Researcher: The surface this nanobody covers on its target, a gammaproteobacterial phosphoglycolate phosphatase, is made of helices and neighbouring loops, with hydrophobic side chains set among polar and charged ones.

The target sequence is: MSLFEGWPDLVCFDLDGTLIDSVPDISKALDIALQSVGAAKAGEERARAWVGFGSSKLVSQALEWSGISIDTHESCHSAFLKAYFESVSENTTLYPNVEALLKAFKYNGVPMALITNKPSVFVKPILEHFGLSDYFSWQLGGDTLEEKKPSPVPLLHCSESIEAAPERCLMIGDSVADARAAQAANFKSVLVSYGYNHGIELSTLNPDVVIDDLAELLM

The starting nanobody is: QVQLQESGGGLVQPGGSLRLSCAASGSISSNSAFGWYRQTPGNQRELVATIVVEDVTKYADSLKGRFTISRENAENTVYLQMNSLKPEDTAIYYCKYENLDDSFGGVGYWGQGTQVTVSS

The predicted pose of the binder on its target:
Amino acid sequence: MSLFEGWPDLVCFDLDGTLIDSVPDISKALDIALQSVGAAKAGEERARAWVGFGSSKLVSQALEWSGISIDTHESCHSAFLKAYFESVSENTTLYPNVEALLKAFKYNGVPMALITNKPSVFVKPILEHFGLSDYFSWQLGGDTLEEKKPSPVPLLHCSESIEAAPERCLMIGDSVADARAAQAANFKSVLVSYGYNHGIELSTLNPDVVIDDLAELLM
Amino acid sequence: QVQLQESGGGLVQPGGSLRLSCAASGSISSNSAFGWYRQTPGNQRELVATIVVEDVTKYADSLKGRFTISRENAENTVYLQMNSLKPEDTAIYYCKYENLDDSFGGVGYWGQGTQVTVSS
């Protein structure tokens, strides 16, 4: 791996758009919520274009698209949260080579952290569903610490607890929040091209590398 | 700012019942999650039960239907009804609040905990 002369001292991972494709379940919950307020289903393609900015924003964009009054936002958002909590992982899938990469880091004694802005109430059942909980020494949701990405705080929390120098630490993510958190923490950064990037040219976010497949990190 | 106050803990004999309360004050969102967690010495906090919004609940499998979480919407109070208590249930019980209404999430808030002791 060209970013390091061997293995990093710490690897931090985003969840949605990096390790898992969560859009199918988010879309299902969004469509249930839209129907509860009399709107048509948005469908997975529209939901995929809207994810990545939190569920309140997702519902606002869907209501705007549907032409339903923003006055229904609170009830629609409640319906979304309930539907998503009931089915967080039924149609969610791992991206290619996730397990192979996690196993390689574990075999080589590299500590790993999950660092997501997703609320922790949704994170735990997802990790349990995929059997991934034991790979991560830290599982930080958006609510776990006083600050979340793009703040460097969650990254530094992990590196400082094991006294790892930031330049020996890696952040792997798919979004602006991941790139900015890594930059502010002085971590190396990888952005995956397959995530939720909304058509942004990822190189403009100044990551150390952009990859199309996690297996590229094993070379 | 959110503040959580747990109450209802105490000493109880095996087979007994307790009802824990968590009174939430401050800027409480209706689009929120509350959880009860418990902690024994030397262990991490363990999730006991979660309630999302007003009525969608999940429970730790190990509780075998003995505990019930509920929420009083008008007063922002969350309860944990604990029945058929066992010595293994001895722990500090914590309430957690999480605002789900924020695009990049709100900070989670914890109460100070209430001790439950089940002894023969």

Modeller: Every structure and binding effect here is computed, with nothing measured. Numbering runs sequentially along each chain, without an antibody scheme. The binder's loops CDR1 and CDR2 lie mainly along the target helix spanning Glu74 to Glu86, while CDR3 reaches target Pro119 and Asp143.

Researcher: Take tyrosine in place of Asn31 in CDR1, with glycine in place of Leu100, isoleucine in place of Ser103 and tyrosine in place of Val107 in CDR3. How do they alter recognition?

Modeller: Predicted recognition worsens greatly. Originally, Asn31 hydrogen-bonds to target His77 and Ser78, and Leu100 rests against target Leu81 and Pro119. The variant cannot be placed reliably. Losing those contacts may matter, but no single substitution can be blamed. The starting design remains the current lead.

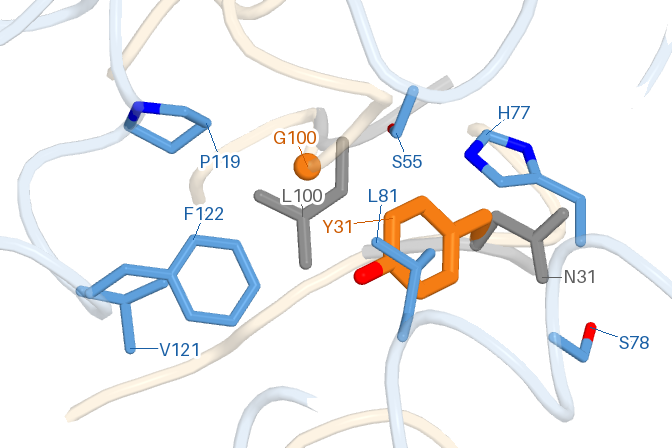
Tyrosine in place of Asn31 and glycine in place of Leu100 are overlaid on the earlier pose, with old side chains gray, new ones orange, and target residues, including Ser78, Leu81 and Pro119, blue. These views use one predicted model apiece and draw its polar contacts as dashes; some don't hold up in repeat predictions, and the text doesn't count them.

Researcher: How does the variant with tyrosine in place of Gly108, in CDR3, compare with the current lead?

Modeller: Its predicted affinity falls far short. Gly108 makes a backbone-to-backbone hydrogen bond with target Asp143, and with tyrosine no convincing complex emerges. Such a close approach may leave no room for an aromatic ring.

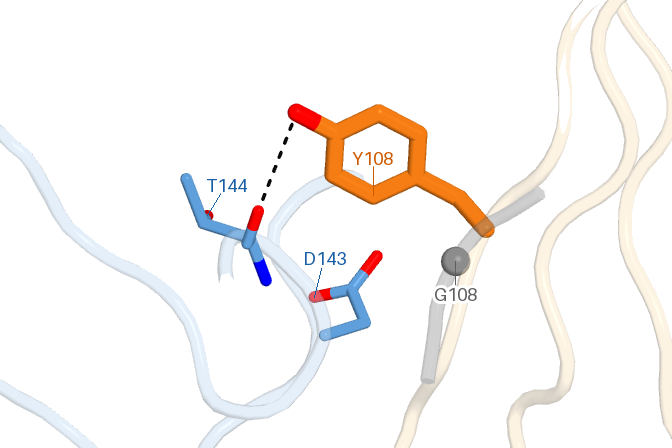
Tyrosine in place of Gly108, with target Asp143 and Thr144.

Researcher: Does threonine in place of Glu54, in CDR2, strengthen the binder's hold?

Modeller: No, predicted binding gets weaker. A salt bridge to target Lys82 becomes a hydrogen bond. Binder Ser103 gains a hydrogen bond to target Ser56, but apparently that cannot replace the attraction between opposite charges.

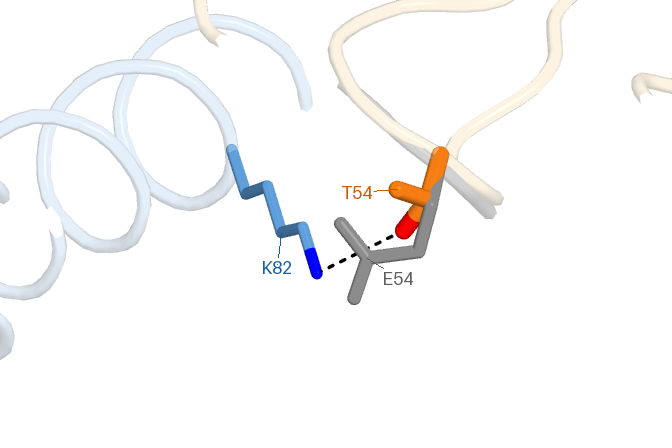
Threonine in place of Glu54, with target Lys82.

Researcher: How does glutamine in place of Glu98, in CDR3, alter recognition?

Modeller: Predicted recognition improves, and this variant becomes the current lead. Glu98 touches target Pro119 and hydrogen-bonds to the backbone of target Ser120, but sits near the target's similarly negative Asp143. Glutamine keeps only the Asp143 contact, and binder Lys96 loses its hydrogen bond to Ser120. Relief of charge repulsion plausibly outweighs those losses.

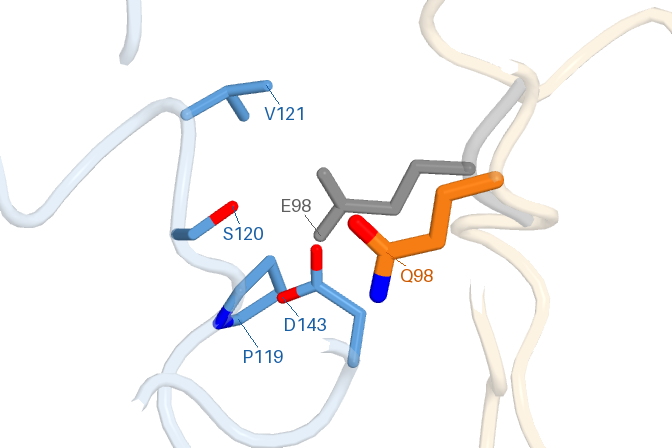
Glutamine in place of Glu98, with target Pro119, Ser120, Val121 and Asp143.

Researcher: How does arginine in place of Ser30, in CDR1, compare in affinity?

Modeller: It is predicted to outperform the current lead and is carried forward. Serine hydrogen-bonds to target Glu74, whereas the longer arginine bonds to target Ser78. Elsewhere, binder Ser103 gains a hydrogen bond to the backbone of target Phe53, and binder Phe104 meets target Gly52, so the benefit may be partly indirect.

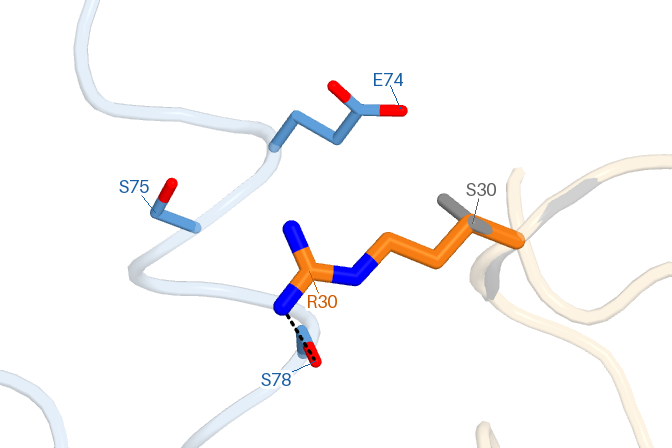
Arginine in place of Ser30, with target Glu74, Ser75 and Ser78.

Researcher: Across the three loops, do isoleucine in place of Arg30, asparagine in place of Thr50, glycine in place of Glu54 and isoleucine in place of Val107 strengthen the hold?

Modeller: No, modelled binding weakens. Position 30 trades its hydrogen bond to target Ser78 for contact with Glu74, position 50 loses target Phe85, and the salt bridge to target Lys82 disappears. Ile107 touches target Glu146, as valine does. The lost charge pair fits the earlier threonine result, though these effects cannot be separated.

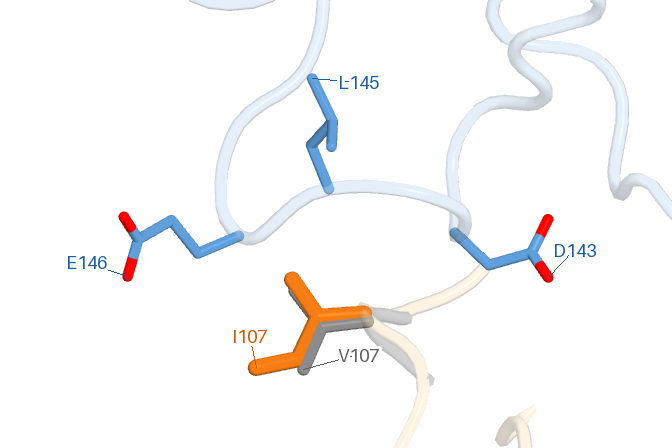
Isoleucine in place of Val107, with target Asp143, Leu145 and Glu146.

Researcher: What does asparagine in place of Gly108 do to recognition?

Modeller: Computed recognition worsens. Asparagine keeps the backbone hydrogen bond and leans against target Asp143, but binder Lys96 loses its salt bridge to that residue, and binder Thr50 leaves target Val121. Despite new contacts elsewhere, the amide side chain may be bulky enough to unsettle its surroundings.

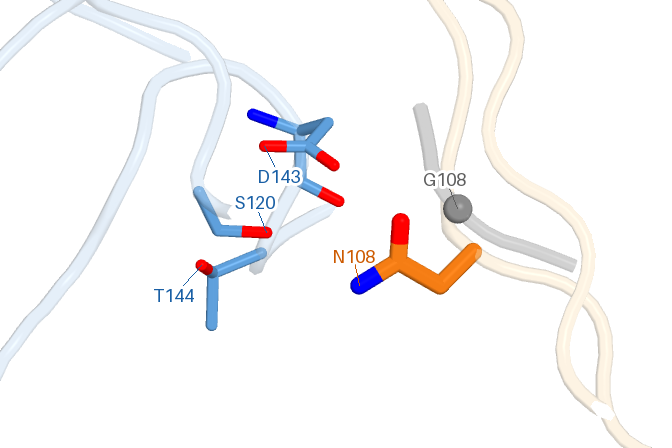
Asparagine in place of Gly108, with target Ser120, Asp143 and Thr144.

Researcher: How does serine in place of Gly108 compare with the current lead?

Modeller: It comes out ahead in predicted affinity and is kept. Serine preserves the backbone bond to target Asp143 and adds packing and another hydrogen bond there, while binder Phe104 gains contact with target Lys148. A small hydroxyl group seems to suit the carboxylate in a space too tight for asparagine or tyrosine.

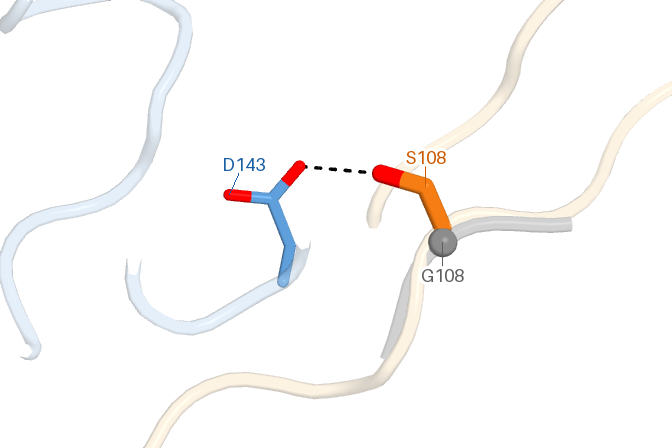
Serine in place of Gly108, with target Asp143.

Researcher: Does serine in place of Asn31 strengthen the hold?

Modeller: No, binding is expected to weaken. In the current lead, Asn31 hydrogen-bonds to the target's Glu74 backbone and Ser78, and nestles against Ser78 and Leu81. Serine bonds to target His77 and Ser78 but loses the packing, suggesting that this position needs to fill space as well.

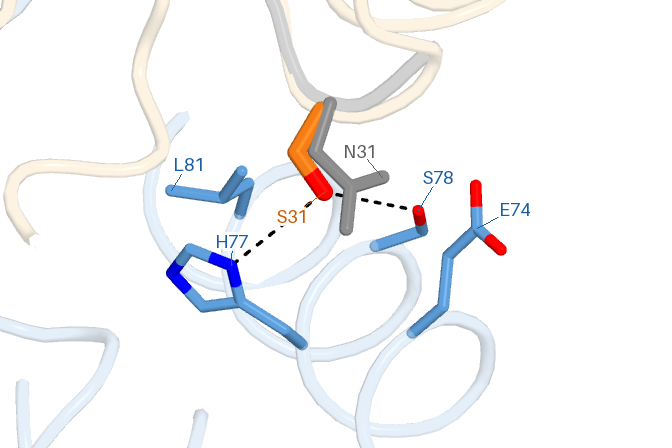
Serine in place of Asn31, with target Glu74, His77, Ser78 and Leu81.

Researcher: How does serine in place of Val52, in CDR2, alter recognition?

Modeller: Predicted recognition worsens sharply. Valine sits against target Leu81 and Phe85, and the serine variant has no dependable bound arrangement. A small polar side chain is probably a poor cover for that hydrophobic patch.

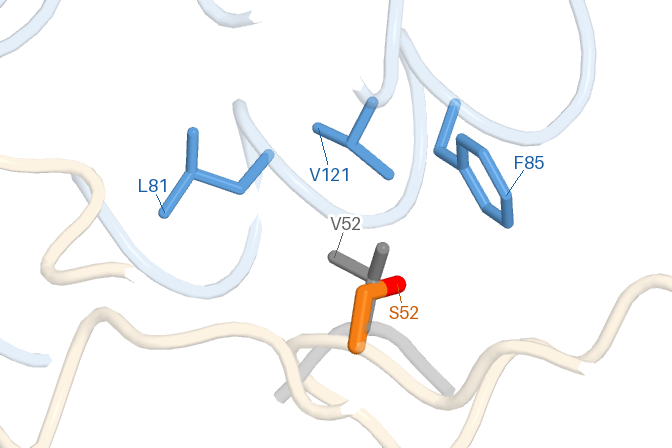
Serine in place of Val52, overlaid on the earlier pose, with target Leu81, Phe85 and Val121.

Researcher: How does isoleucine in place of Leu100 compare in affinity?

Modeller: It is predicted to fall far short of the current lead. Leucine contacts target Leu81, Pro119 and Val121. Isoleucine loses Val121, and binder Val52 and Val53 lose target Leu81 and Ser78, respectively. Both side chains are hydrophobic, so shape is the likely cause: isoleucine branches closer to the backbone.

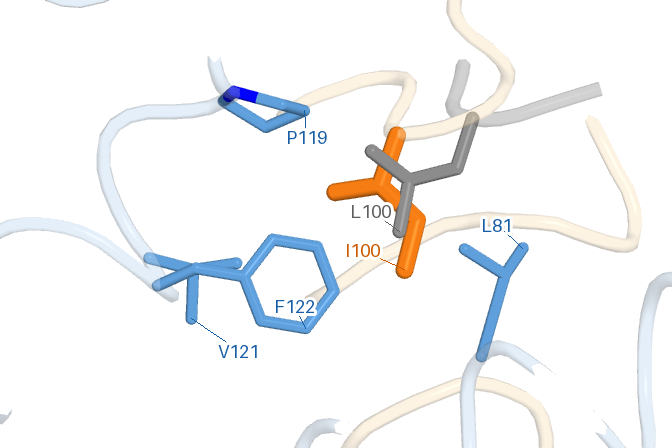
Isoleucine in place of Leu100, with target Leu81, Pro119, Val121 and Phe122.

Researcher: Do threonine in place of Asn31, leucine in place of Thr50, leucine in place of Gln98 and asparagine in place of Ser103 together strengthen the hold?

Modeller: No, computed binding gets much weaker. In the current lead, Asn31 engages the target around Ser78, Thr50 meets target Phe85 and Gln98 meets target Asp143, while Ser103 only grazes the surface. The variant's placement is too uncertain to show which change does the harm.

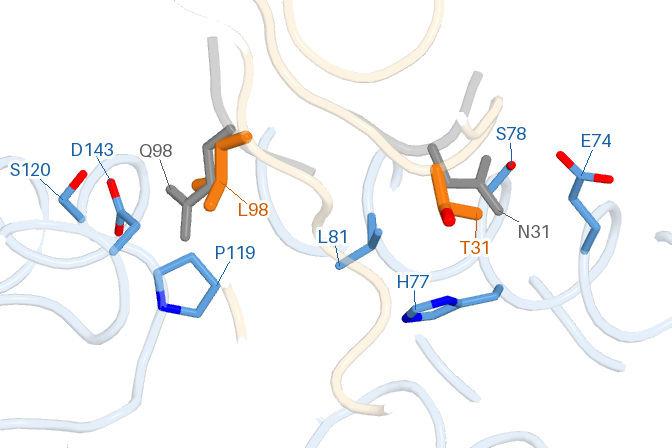
Threonine in place of Asn31 and leucine in place of Gln98, with target residues including Ser78, Leu81 and Asp143.

Researcher: Within CDR3, how do glutamate in place of Gln98, arginine in place of Phe104, proline in place of Gly105 and arginine in place of Val107 alter recognition?

Modeller: Predicted recognition improves, and all four enter the current lead. Arg107 keeps valine's contact with target Glu146 and adds a salt bridge. The restored Glu98 packs more broadly and hydrogen-bonds to the backbone of target Ser120 and Val121, though it is again near the negative Asp143. Position 104 loses target Lys148, and neither Arg104 nor Pro105 makes a lasting contact. Binder Leu100 gains target Phe122.

The new salt bridge is a plausible contributor, but the gain belongs to the group. Glutamine does better when position 98 changes alone, so this does not establish glutamate as preferable.

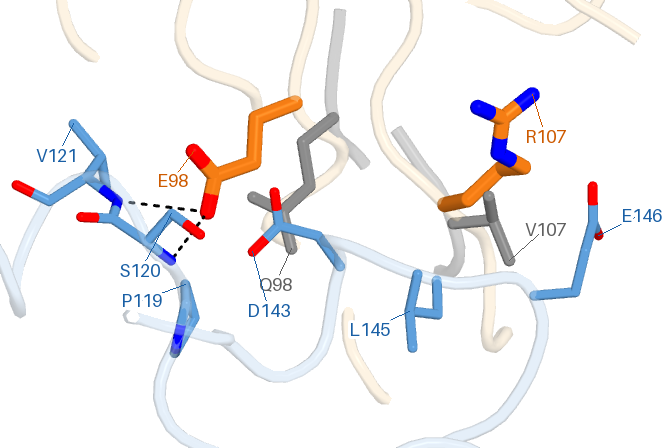
Glutamate in place of Gln98 and arginine in place of Val107, with target residues including Ser120, Val121, Asp143 and Glu146.

Researcher: In this background, how does threonine in place of Glu54 compare with the current lead?

Modeller: Its predicted affinity falls far short. The glutamate that pairs with target Lys82 is gone, and no trustworthy complex emerges. That charge again appears important, although the contacts do not explain why the penalty is larger here.

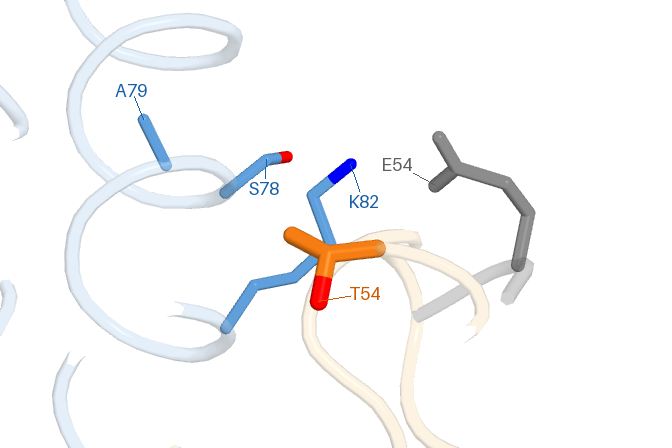
Threonine in place of Glu54, overlaid on the earlier pose, with target Ser78, Ala79 and Lys82.

Researcher: Does serine in place of Asp55, in CDR2, strengthen the hold?

Modeller: No, modelled binding weakens. Aspartate forms a salt bridge with target Lys82, which serine scarcely reaches. Binder Glu54 loses its own bridge too, and the binder's positive Arg30 ends up near that lysine. The neighbouring acids may hold Lys82 in position together.

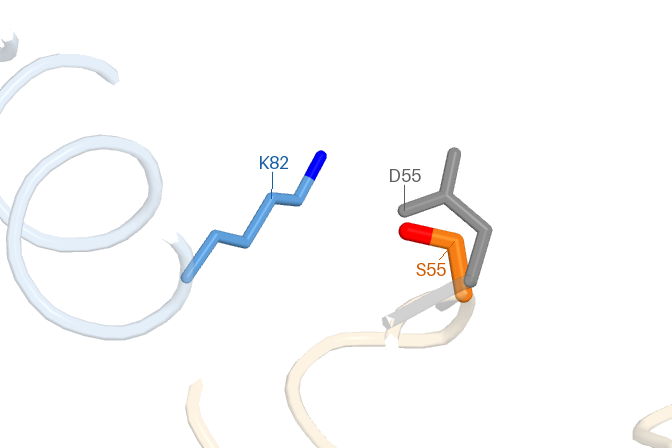
Serine in place of Asp55, with target Lys82.

Researcher: How does glutamine in place of Asp101, in CDR3, alter recognition?

Modeller: Predicted recognition worsens greatly. Asp101 only brushes target Ser56 and His77, yet the variant cannot be positioned with confidence. Direct contacts do not explain this, and a role in shaping the loop is only a possibility.

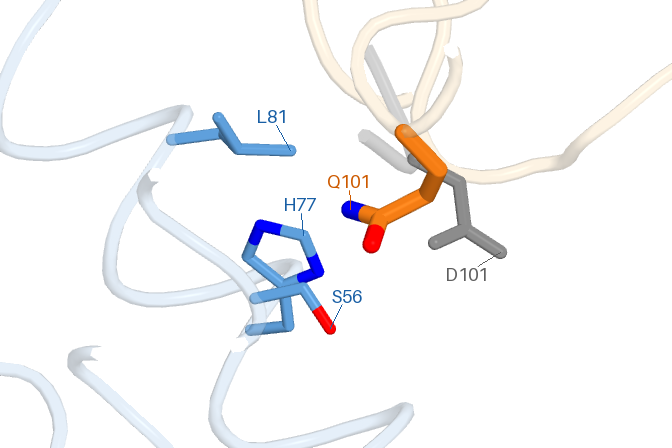
Glutamine in place of Asp101, overlaid on the earlier pose, with target Ser56, His77 and Leu81.

Researcher: How does valine in place of Ala33, in CDR1, compare in affinity?

Modeller: It is predicted to fall far below the current lead. Alanine fits against target Val121, whereas valine loses that contact and merely skims target Asp143. Binder Leu47, Thr50 and Val52 also lose target Lys124, Phe85 and Leu81, respectively. Extra bulk in a snug spot probably displaces the binder.

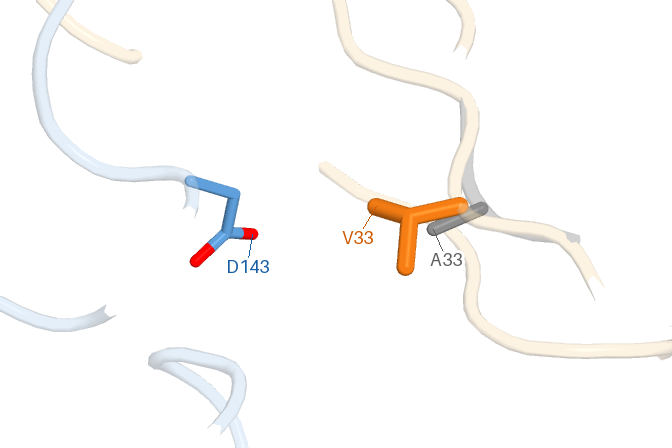
Valine in place of Ala33, with the old binder overlaid on the new pose and target Asp143 shown.

Researcher: Does proline in place of Val52 strengthen the hold?

Modeller: No, predicted binding gets far weaker. Valine now contacts target Leu81, Lys82 and Phe85, and the proline variant has no reliable placement. Proline restricts the backbone and removes its hydrogen-bond donor. Together with the serine result, this suggests the position needs both hydrophobic character and suitable geometry.

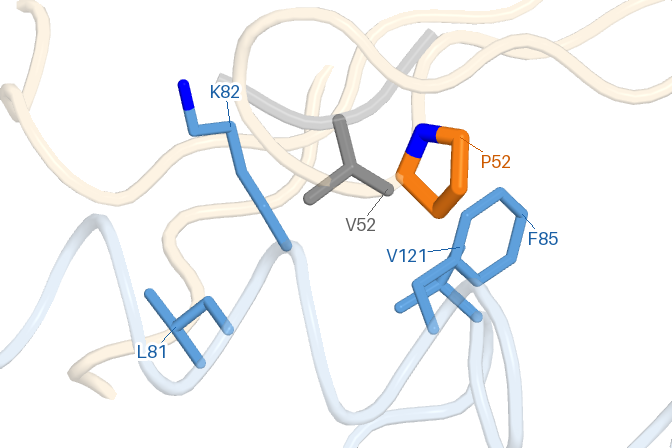
Proline in place of Val52, overlaid on the earlier pose, with target Leu81, Lys82, Phe85 and Val121.

Researcher: Which design is best overall?

Modeller: The current lead, with arginine in place of Ser30, Phe104 and Val107, proline in place of Gly105 and serine in place of Gly108. Position 98 is back to glutamate. It is predicted to bind far better than the starting nanobody, and its interface is modelled with confidence.

Its sequence is: QVQLQESGGGLVQPGGSLRLSCAASGSISRNSAFGWYRQTPGNQRELVATIVVEDVTKYADSLKGRFTISRENAENTVYLQMNSLKPEDTAIYYCKYENLDDSRPGRSYWGQGTQVTVSS

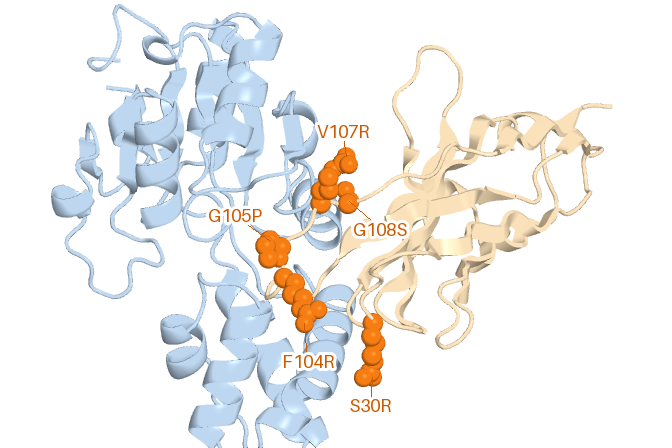
The whole final complex shows the target in pale blue and the binder in pale orange, with side chains that differ from the start as orange spheres.

Researcher: What does this target want from a binder?

Modeller: The predictions favor a closely fitted hydrophobic centre, with binder Ala33, Val52 and Leu100 covering target Leu81, Phe85, Pro119 and Val121. Around it, they favor complementary charges: binder Glu54 and Asp55 at target Lys82, binder Lys96 at target Asp143 and, on the evidence of a combined variant only, binder Arg107 at target Glu146.

Among the binder's other polar positions, they favor asparagine at 31 for both packing and hydrogen bonding, a small hydrogen-bond donor at 108, and arginine at 30, although it has no steady contact in the final model. Position 98 accommodates glutamine or glutamate.

They argue against added bulk at 33, large side chains at 108, serine or proline at 52, and removing either acid that faces target Lys82. Even a conservative change at Leu100, or a change at the lightly contacting Asp101, can carry a large predicted cost.